A phenylalanine in a surface loop is the landmark of this site on a universal stress protein from Haloarchaeobius. Near it lie a helix bearing leucines and a valine-rich strand with backbone groups available for pairing. The starting design was a 65-residue minibinder.

Target sequence: MYRILAAVGTDIERARTQVEYIRNLPDASTNVAVTIVHSYVEEDDANTPVDESLPPEESDAVIEVRSQLEAHDIEVDKQEIYSPVDRGILDAAEDVGAEQIVIAGRKRTPVGKALFGSTTQSVLLRSDIPVVVTGVPE

Starting binder sequence: MKKLKRIKIIKPLVKNDPKQLFAFLSYLLEDKGIDNITVTKLSDGFLVEFETDDDDIELPFPIIQ

The two are predicted to dock like this:
Amino acid sequence: MYRILAAVGTDIERARTQVEYIRNLPDASTNVAVTIVHSYVEEDDANTPVDESLPPEESDAVIEVRSQLEAHDIEVDKQEIYSPVDRGILDAAEDVGAEQIVIAGRKRTPVGKALFGSTTQSVLLRSDIPVVVTGVPE
Amino acid sequence: MKKLKRIKIIKPLVKNDPKQLFAFLSYLLEDKGIDNITVTKLSDGFLVEFETDDDDIELPFPIIQ
Repeated sequence: MYRILAAVGTDIERARTQVEYIRNLPDASTNVAVTIVHSYVEEDDANTPVDESLPPEESDAVIEVRSQLEAHDIEVDKQEIYSPVDRGILDAAEDVGAEQIVIAGRKRTPVGKALFGSTTQSVLLRSDIPVVVTGVPE
Repeated sequence: MKKLKRIKIIKPLVKNDPKQLFAFLSYLLEDKGIDNITVTKLSDGFLVEFETDDDDIELPFPIIQ
């Protein structure tokens, strides 16, 4: 079983690019299992604190990813992470024995800058396993 | 027909300066519309893998071969 850690934020269109990538992997329904972590990878989470005093809620994006992957017979579970989000992603990947991390890219970036935020950059630079950046639909 | 491309970006000595990697990723995603890009950290750089039917992938930054 090939385990993917999918870092899913709040943007449904970006989350759909992750589903499309995963469901089209060879024999995904029999060979792939997905662990979802809810993060602010596609947002600037340095300015958006996580309130640990509230119960975790699934975003519409997380609900969409779980629903679509299960509709394709792909095993899905979820794991909680906390700030700092980049370490949470890397630690979760290690904890579940993930063989790949999947993060959605952004459609727009500032001129002359990388198209993804500091969390995505940190994961790309520090991960000991392959990281897949999915595209944004036109 | 899409072909797998494998581009190795080697970072001599300045391990914490990722500008070449991110510039190349931005070029692929934004300018070429290439998605599902795999990045693998190597001991001396990064391996970037993607599929494309575009024969004219340019390297918009210097790399060490």

All structures and effects here were computed, not measured, by comparing how well predicted interfaces scored.

At the start, the binder's second helix lay against the target's Leu115, Phe116, Leu124 and Leu125, while its second strand paired with the target's Val131 and Val133. Each mutant was made from, and compared with, the best design so far, called the parent.

## Mutant 1: E30L+F46W

The binder's Glu30, on the second helix, hydrogen-bonded to the target's Thr109, and its Phe46, on the third strand, rested against the target's Leu125. With E30L+F46W, the modelled interface neither improved nor deteriorated, and the starting design remained the parent. Leu30 exchanged the hydrogen bond for contact with the target's Leu115, and Trp46 still met Leu125. The larger ring found no additional partner, which may explain why it brought no evident benefit.

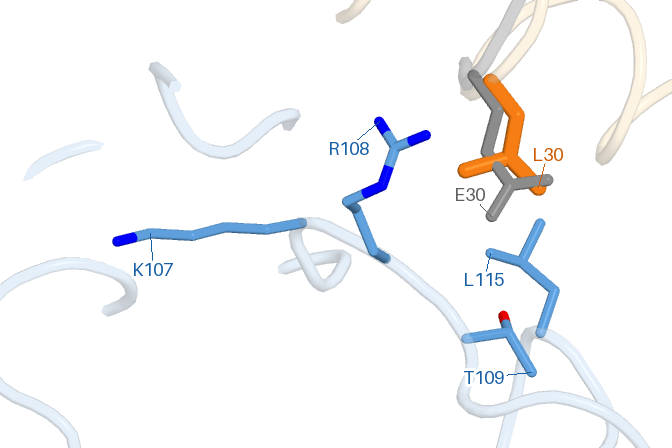
E30L is shown with the old side chain in gray, the new one in orange, and the target's Lys107, Arg108, Thr109 and Leu115 in blue. The close-ups each come from a single predicted structure, whose polar contacts are dashed; the text goes by what most predictions agree on, which may be fewer bonds.

## Mutant 2: K41R+I64H

Lys41, on the binder's second strand, formed a salt bridge with the target's Asp128 and a hydrogen bond to the backbone of Arg126. The binder's Ile64, in a loop, had no lasting contact with the target. The predicted effect of K41R+I64H was neutral. Arg41 kept the salt bridge and bonded to the target backbone at Leu125, Arg126 and Ser127, as its multiple hydrogen-bond donors allow. His64 stayed clear, and the binder's Glu30 gained a backbone hydrogen bond to the target's Arg108. The contacts do not explain why these additions made no difference.

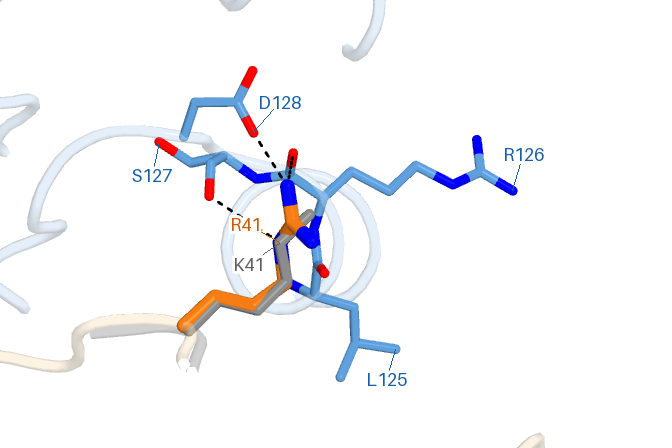
K41R is shown beside the target's Leu125, Arg126, Ser127 and Asp128.

## Mutant 3: E30I+K41D

E30I+K41D replaced the binder residues that bonded to the target's Thr109 and to its Arg126 and Asp128. This mutant matched the parent in silico. Ile30 leaned on the target's Arg108 and Ala114, while Asp41 lost the salt bridge and only grazed Leu125 and Ser127. The binder's Ser26 gained a hydrogen bond to the target's Ala114 backbone, and its Leu29 traded Leu115 for Val133. Either the salt bridge contributed little or these shifts offset its loss.

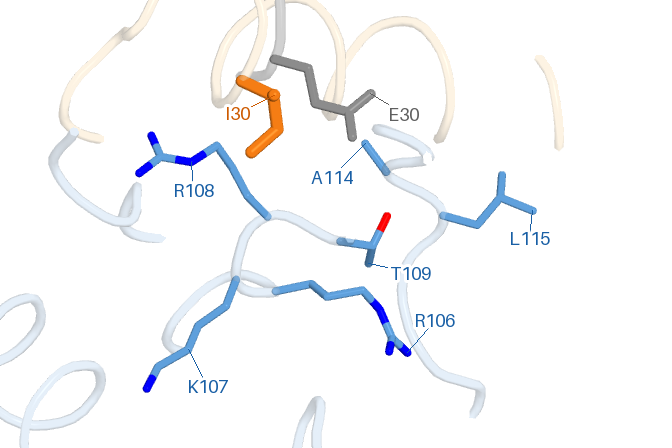
E30I is shown along the target loop, including Arg108, Thr109, Ala114 and Leu115.

## Mutant 4: P18V+N36D

Pro18, in the binder's second helix, touched the target's Leu125, and Asn36, on the second strand, touched the target's Tyr21. P18V+N36D was expected to leave affinity about the same. Val18 retained the Leu125 contact, and Asp36 met the target's Thr134 as well as Tyr21. Both replacements were close to the originals in size and probably filled much the same space.

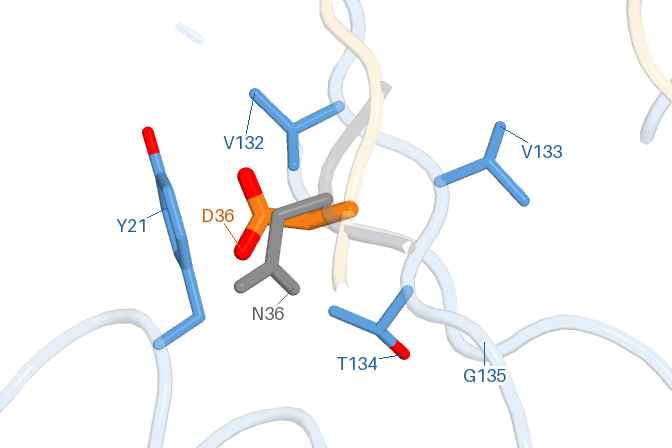
N36D is shown near the target's Tyr21, Val132 and Thr134.

## Mutant 5: T38V

Thr38, on the binder's second strand, sat against the target's Val132. T38V made no appreciable difference to the modelled interface. Val38 kept that contact, and elsewhere the binder's Glu30 formed a salt bridge with the target's Arg108. Threonine and valine have similar branched shapes, so shape may have mattered more here than the hydroxyl group.

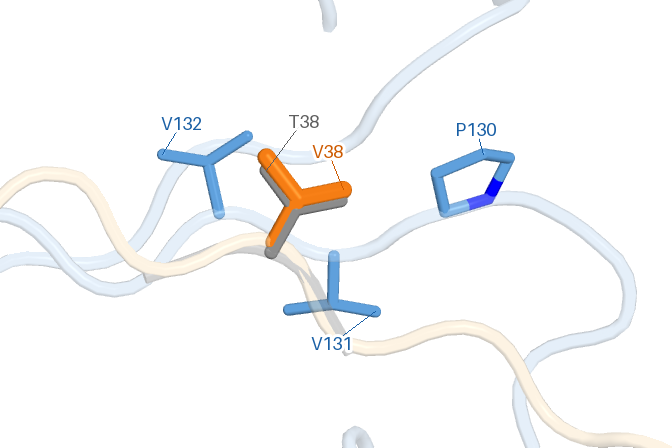
T38V is shown opposite the target's Pro130, Val131 and Val132.

## Mutant 6: F22L

From the second helix, the binder's Phe22 spanned the target's Phe116, Gln121, Leu124 and Leu125. F22L was predicted neither to improve nor to impair binding. Leu22 reached only Gln121, while the binder's Leu25 picked up the target's Leu124 and its Leu29 let go of Leu115. Leu25 may have partly covered for the missing ring, but the contacts do not fully account for such tolerance.

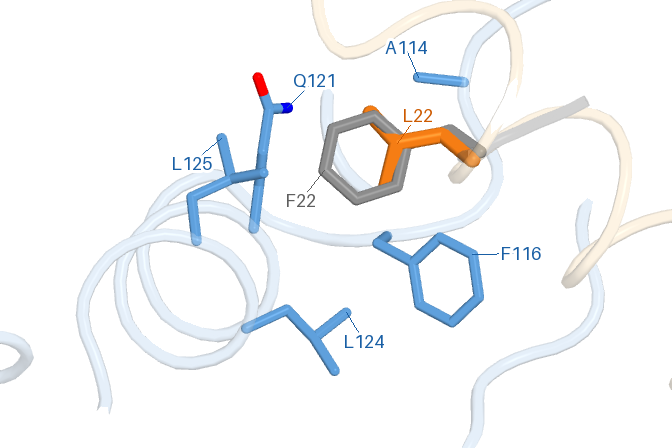
F22L is shown among the target's Phe116, Gln121, Leu124 and Leu125.

## Mutant 7: L29W

Leu29, further along the same binder helix, lay against the target's Leu115 and Phe116. L29W performed on a par with the parent in silico. Trp29 spread across the target's Gly105, Arg108, Leu115 and Val133 to Gly135, with hydrogen bonds to Arg108 and the Arg106 backbone. The target's Arg108 also engaged the binder's Ile34 backbone and Asp35. However, position 29 lost Phe116, and the binder's Phe22 lost Leu124. There was room for a large ring, but its gains may have been cancelled by lost hydrophobic packing.

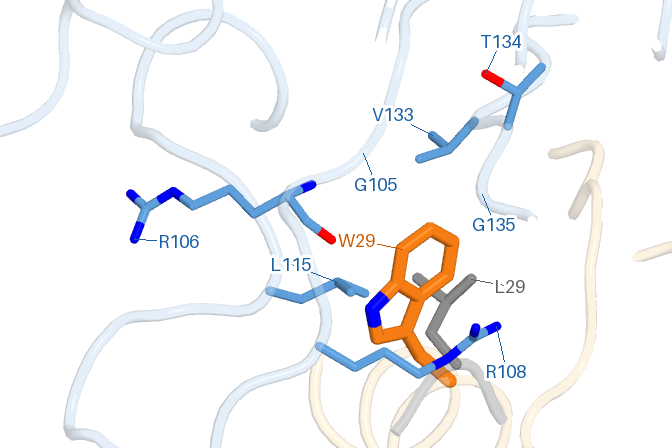
L29W is shown with the target's Gly105, Arg106, Arg108, Leu115 and Val133 to Gly135.

## Mutant 8: L21I

The binder's Leu21, in the second helix, only brushed the target's Leu125. For L21I, the predicted effect was negligible. Ile21 made the same marginal contact, presumably because an isomer of leucine offers no extra reach.

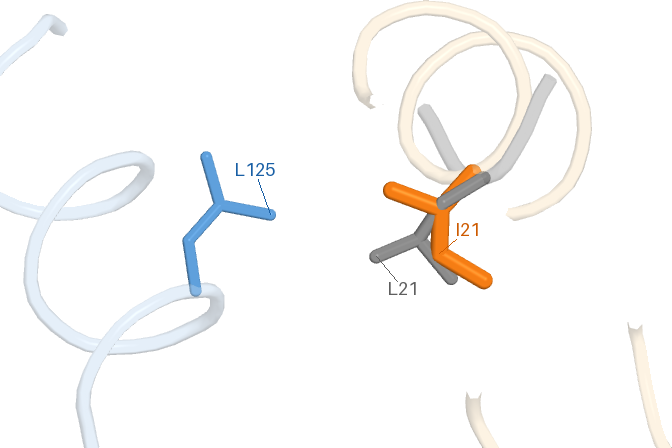
L21I is shown next to the target's Leu125.

## Mutant 9: S26A+E30I

On the binder's second helix, Ser26 touched the target's Leu115, and Glu30, a turn away, bonded to Thr109. The modelled interface held steady under S26A+E30I. Both Ala26 and Ile30 settled against Leu115. That leucine seemed to accept nonpolar neighbours without favoring them over the polar originals.

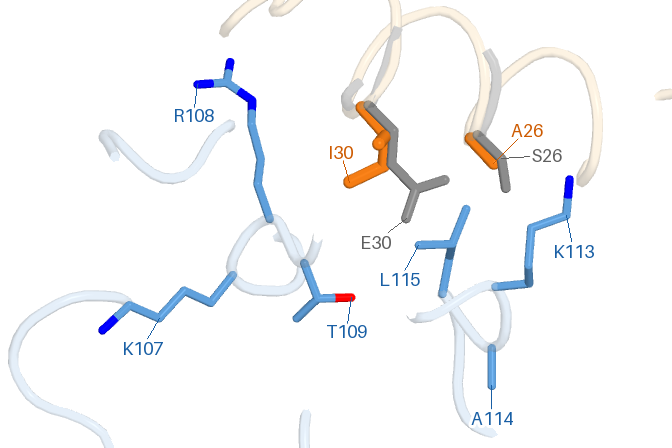
S26A and E30I are shown beside the target loop, including Thr109, Ala114 and Leu115.

## Mutant 10: I37V+K41T

The binder's Ile37 paired through its backbone with the target's Val133, and Lys41, on the same strand, held the target's Arg126 and Asp128. No real change in affinity was expected from I37V+K41T. Val37 preserved the pairing, which does not directly involve the side chain. Thr41 gave up the salt bridge and bonded to the target's Leu124 backbone, and the binder's Leu29 gained Val133. Again, a positive charge at position 41 appeared dispensable.

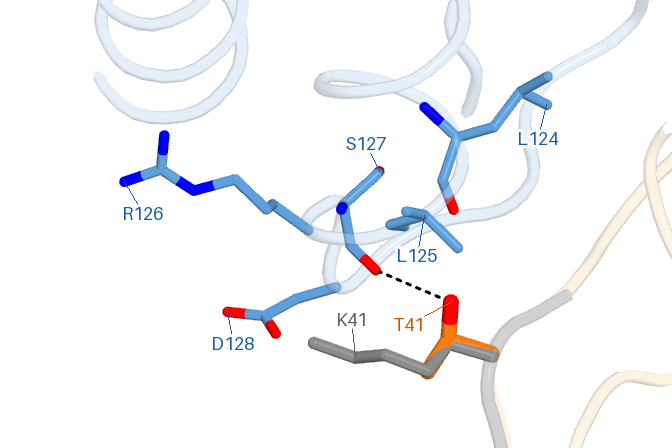
K41T is shown near the target segment from Leu124 to Asp128.

## Mutant 11: S26M+E30V

S26M+E30V altered the binder's serine beside the target's Leu115 and its glutamate bonded to Thr109. It neither outperformed nor underperformed the parent in silico. Met26 and Val30 both contacted Leu115. Methionine found no more partners than serine or alanine had, suggesting an open surface with no pocket to fill.

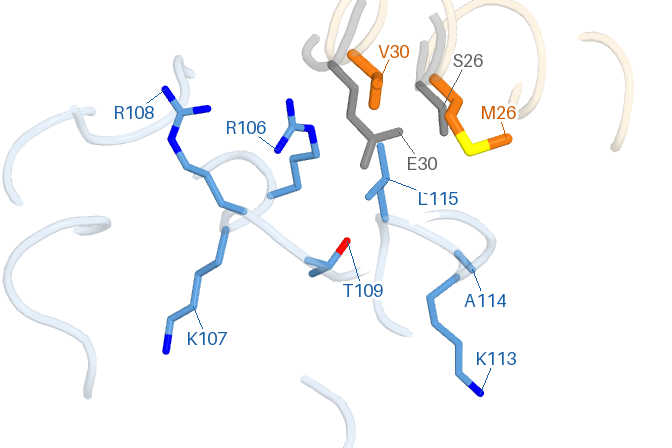
S26M and E30V are shown along the target loop, including Arg108, Thr109 and Leu115.

## Mutant 12: D35S

Asp35, in the binder loop preceding the second strand, skimmed the target's Val133, Thr134 and Gly135. Predicted binding was essentially unchanged by D35S. Ser35 approached the same residues just as lightly, so the acidic group probably had little role in this parent.

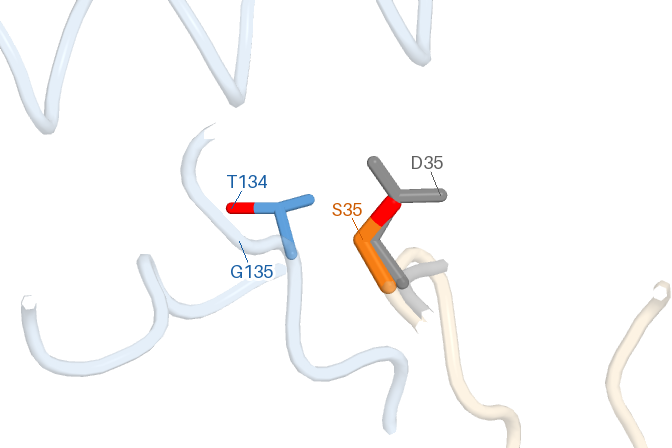
D35S is shown near the target's Thr134 and Gly135.

## Mutant 13: N36H+K41R

At opposite ends of the binder's second strand, Asn36 touched the target's Tyr21 and Lys41 engaged its Arg126 and Asp128. With N36H+K41R, the modelled interface improved, and this mutant became the parent. His36 lay against the target's Tyr21, Val132 and Thr134. Arg41 again combined the Asp128 salt bridge with bonds to the backbone from Leu125 to Ser127, and the binder's Leu29 gained Val133.

A flat histidine ring plausibly covered this patch better than asparagine or aspartate. The neutral result for K41R+I64H also points toward His36, but N36H was never tried alone, and the gain may have required both mutations.

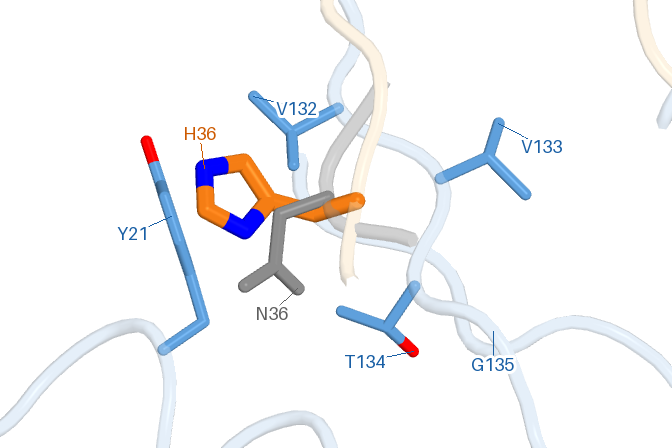
N36H is shown against the target's Tyr21, Val132 and Thr134.

## Mutant 14: F22Q+E30R

In the new parent, the binder's Phe22 still spanned the target's Phe116, Gln121, Leu124 and Leu125. Its Glu30 now touched the target's Arg108 and Leu115 and made a backbone hydrogen bond to Arg108. The predicted effect of F22Q+E30R was neither positive nor negative.

Gln22 lay against the target's Leu115 and Phe116 and bonded to their backbone. Arg30 bonded to the target backbone at Arg106, Lys113 and Ala114, but sat near the like-charged Arg108, which gained a salt bridge with the binder's Asp31. The binder's Leu29 left Phe116 for Thr134 and Gly135. New polar bonds may have balanced the repulsion and lost packing.

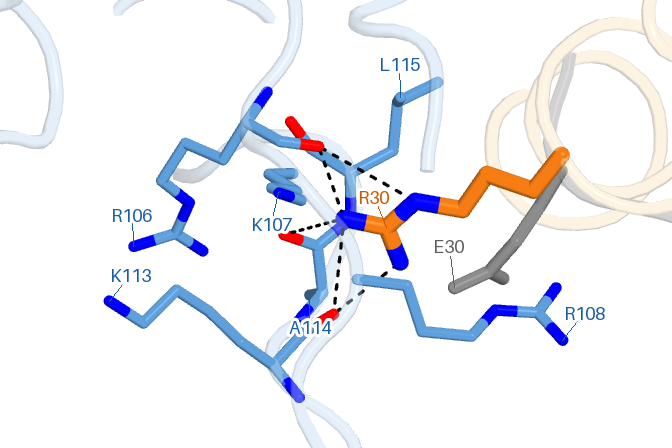
E30R is shown among the target's Arg106, Arg108, Lys113, Ala114 and Leu115.

## Mutant 15: E30H+T40I

The binder's Glu30 lay by the target's Arg108 and Leu115, while Thr40, on the second strand, hardly reached the target's Pro130. E30H+T40I came out level with the parent in silico. His30 stayed against Arg108, lost Leu115 and bonded to the Arg106 backbone. Ile40 made fuller contact with Pro130, and the binder's Asp31 again paired with Arg108. The target loop seemed to offer interchangeable partners to whatever occupied position 30.

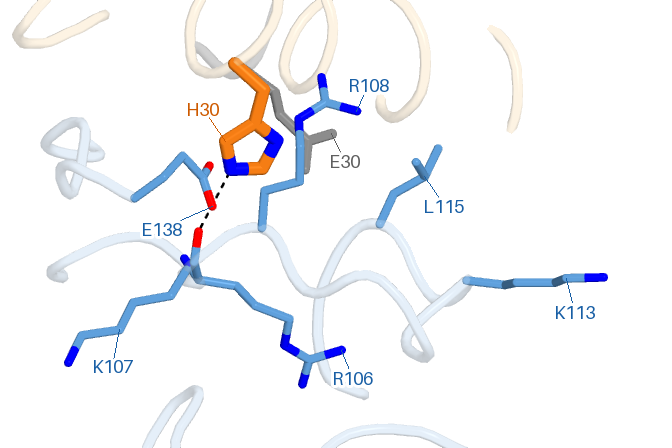
E30H is shown near the target's Arg106, Arg108 and Leu115.

## Mutant 16: V14Q+I37V

Val14, in the binder's first helix, had no persistent target contact, whereas Ile37 now met the target's Val133 through both packing and backbone pairing. V14Q+I37V was expected neither to enhance nor to reduce affinity. Gln14 remained outside the interface, and Val37 lost the packing but kept the hydrogen bond, probably the more important of the two.

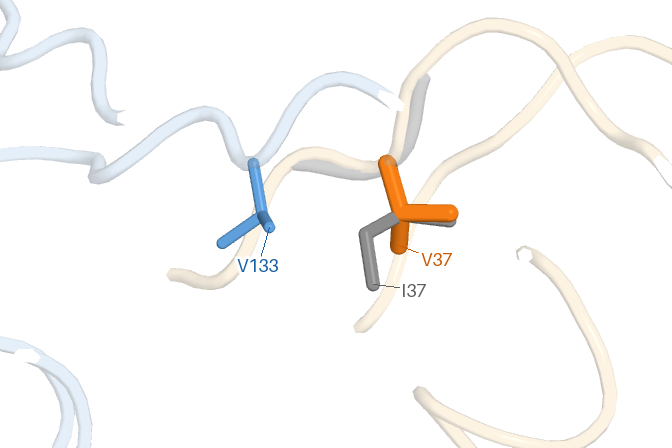
I37V is shown opposite the target's Val133.

## Mutant 17: L25A

Leu25, in the binder's second helix, rested on the target's Phe116. The modelled interface was about as good with L25A as without it. Ala25 still touched Phe116, suggesting that the helix ran close enough for a methyl group to suffice.

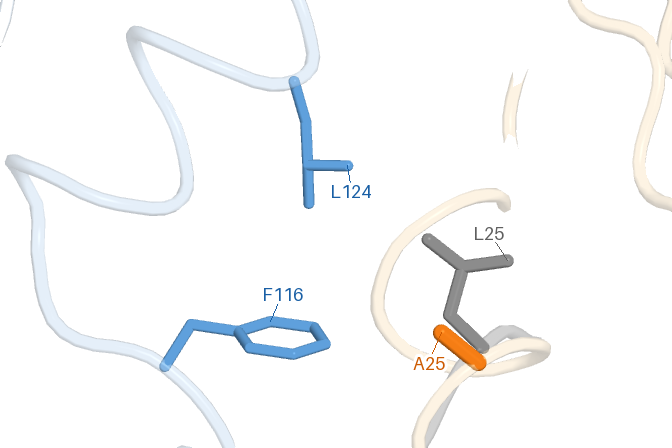
L25A is shown with the target's Phe116 and Leu124.

## Mutant 18: L21F

The binder's Leu21 still made only glancing contact with the target's Leu125. L21F was predicted to improve binding and was carried forward. Phe21 packed against Leu125, and the binder's Leu29 gained contact with the target's Gly135. The longer aromatic side chain probably closed a gap that neither leucine nor isoleucine could bridge. As a single mutation, it could be credited with the predicted gain.

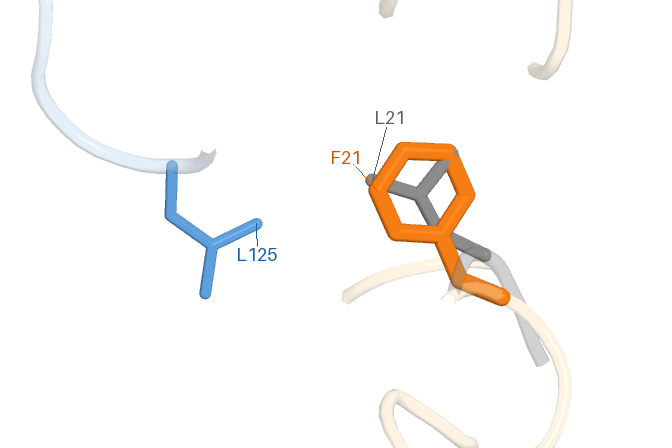
L21F is shown beside the target's Leu125.

## What this target wants from a binder

The best design carried L21F+N36H+K41R. It outperformed the starting design in silico, and its interface was predicted with confidence.

Final binder sequence: MKKLKRIKIIKPLVKNDPKQFFAFLSYLLEDKGIDHITVTRLSDGFLVEFETDDDDIELPFPIIQ

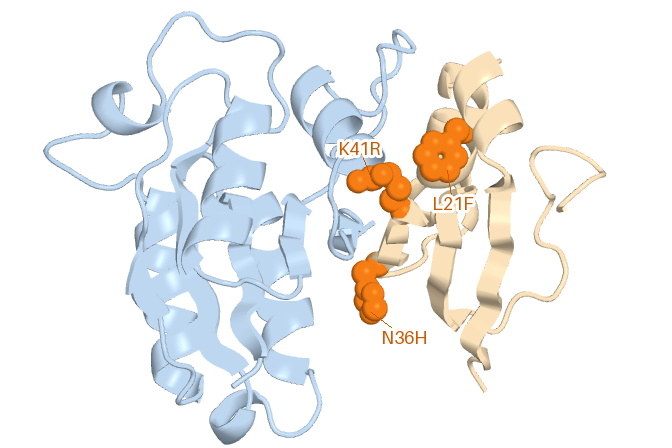
The final complex is shown with the target in pale blue, the binder in pale orange and the side chains of L21F+N36H+K41R as orange spheres.

The predictions favor a helix covering the target's hydrophobic patch, next to a strand that pairs with the target's own. On the helix, the binder's Phe21 and Phe22, helped by Phe46 from the third strand, gathered around the target's Leu125, while Phe22, Leu25 and Leu29 covered Phe116. Position 21 gave the clearest preference, for a large aromatic side chain. Positions 22, 25, 26 and 29 accepted quite different sizes in the mutants tried.

On the strand, the binder's Ile37 and Val39 bonded to the backbones of the target's Val133 and Val131, and Asp35 extended the pairing to Gly135. Branched, strand-forming residues suited positions 37 to 39, though Val39 was never varied. The predictions favor flanking them with histidine at 36, against the target's Tyr21, and arginine at 41, by its Asp128, taken as a pair.

No mutant was clearly worse in the models, so the cautions concern unproductive changes. The predictions offer little reward for varying binder position 30, making like-for-like swaps or mutating residues outside the interface. They also argue against judging a design by added contacts alone, since extra bonds to the target's Arg108 loop repeatedly came without a modelled gain.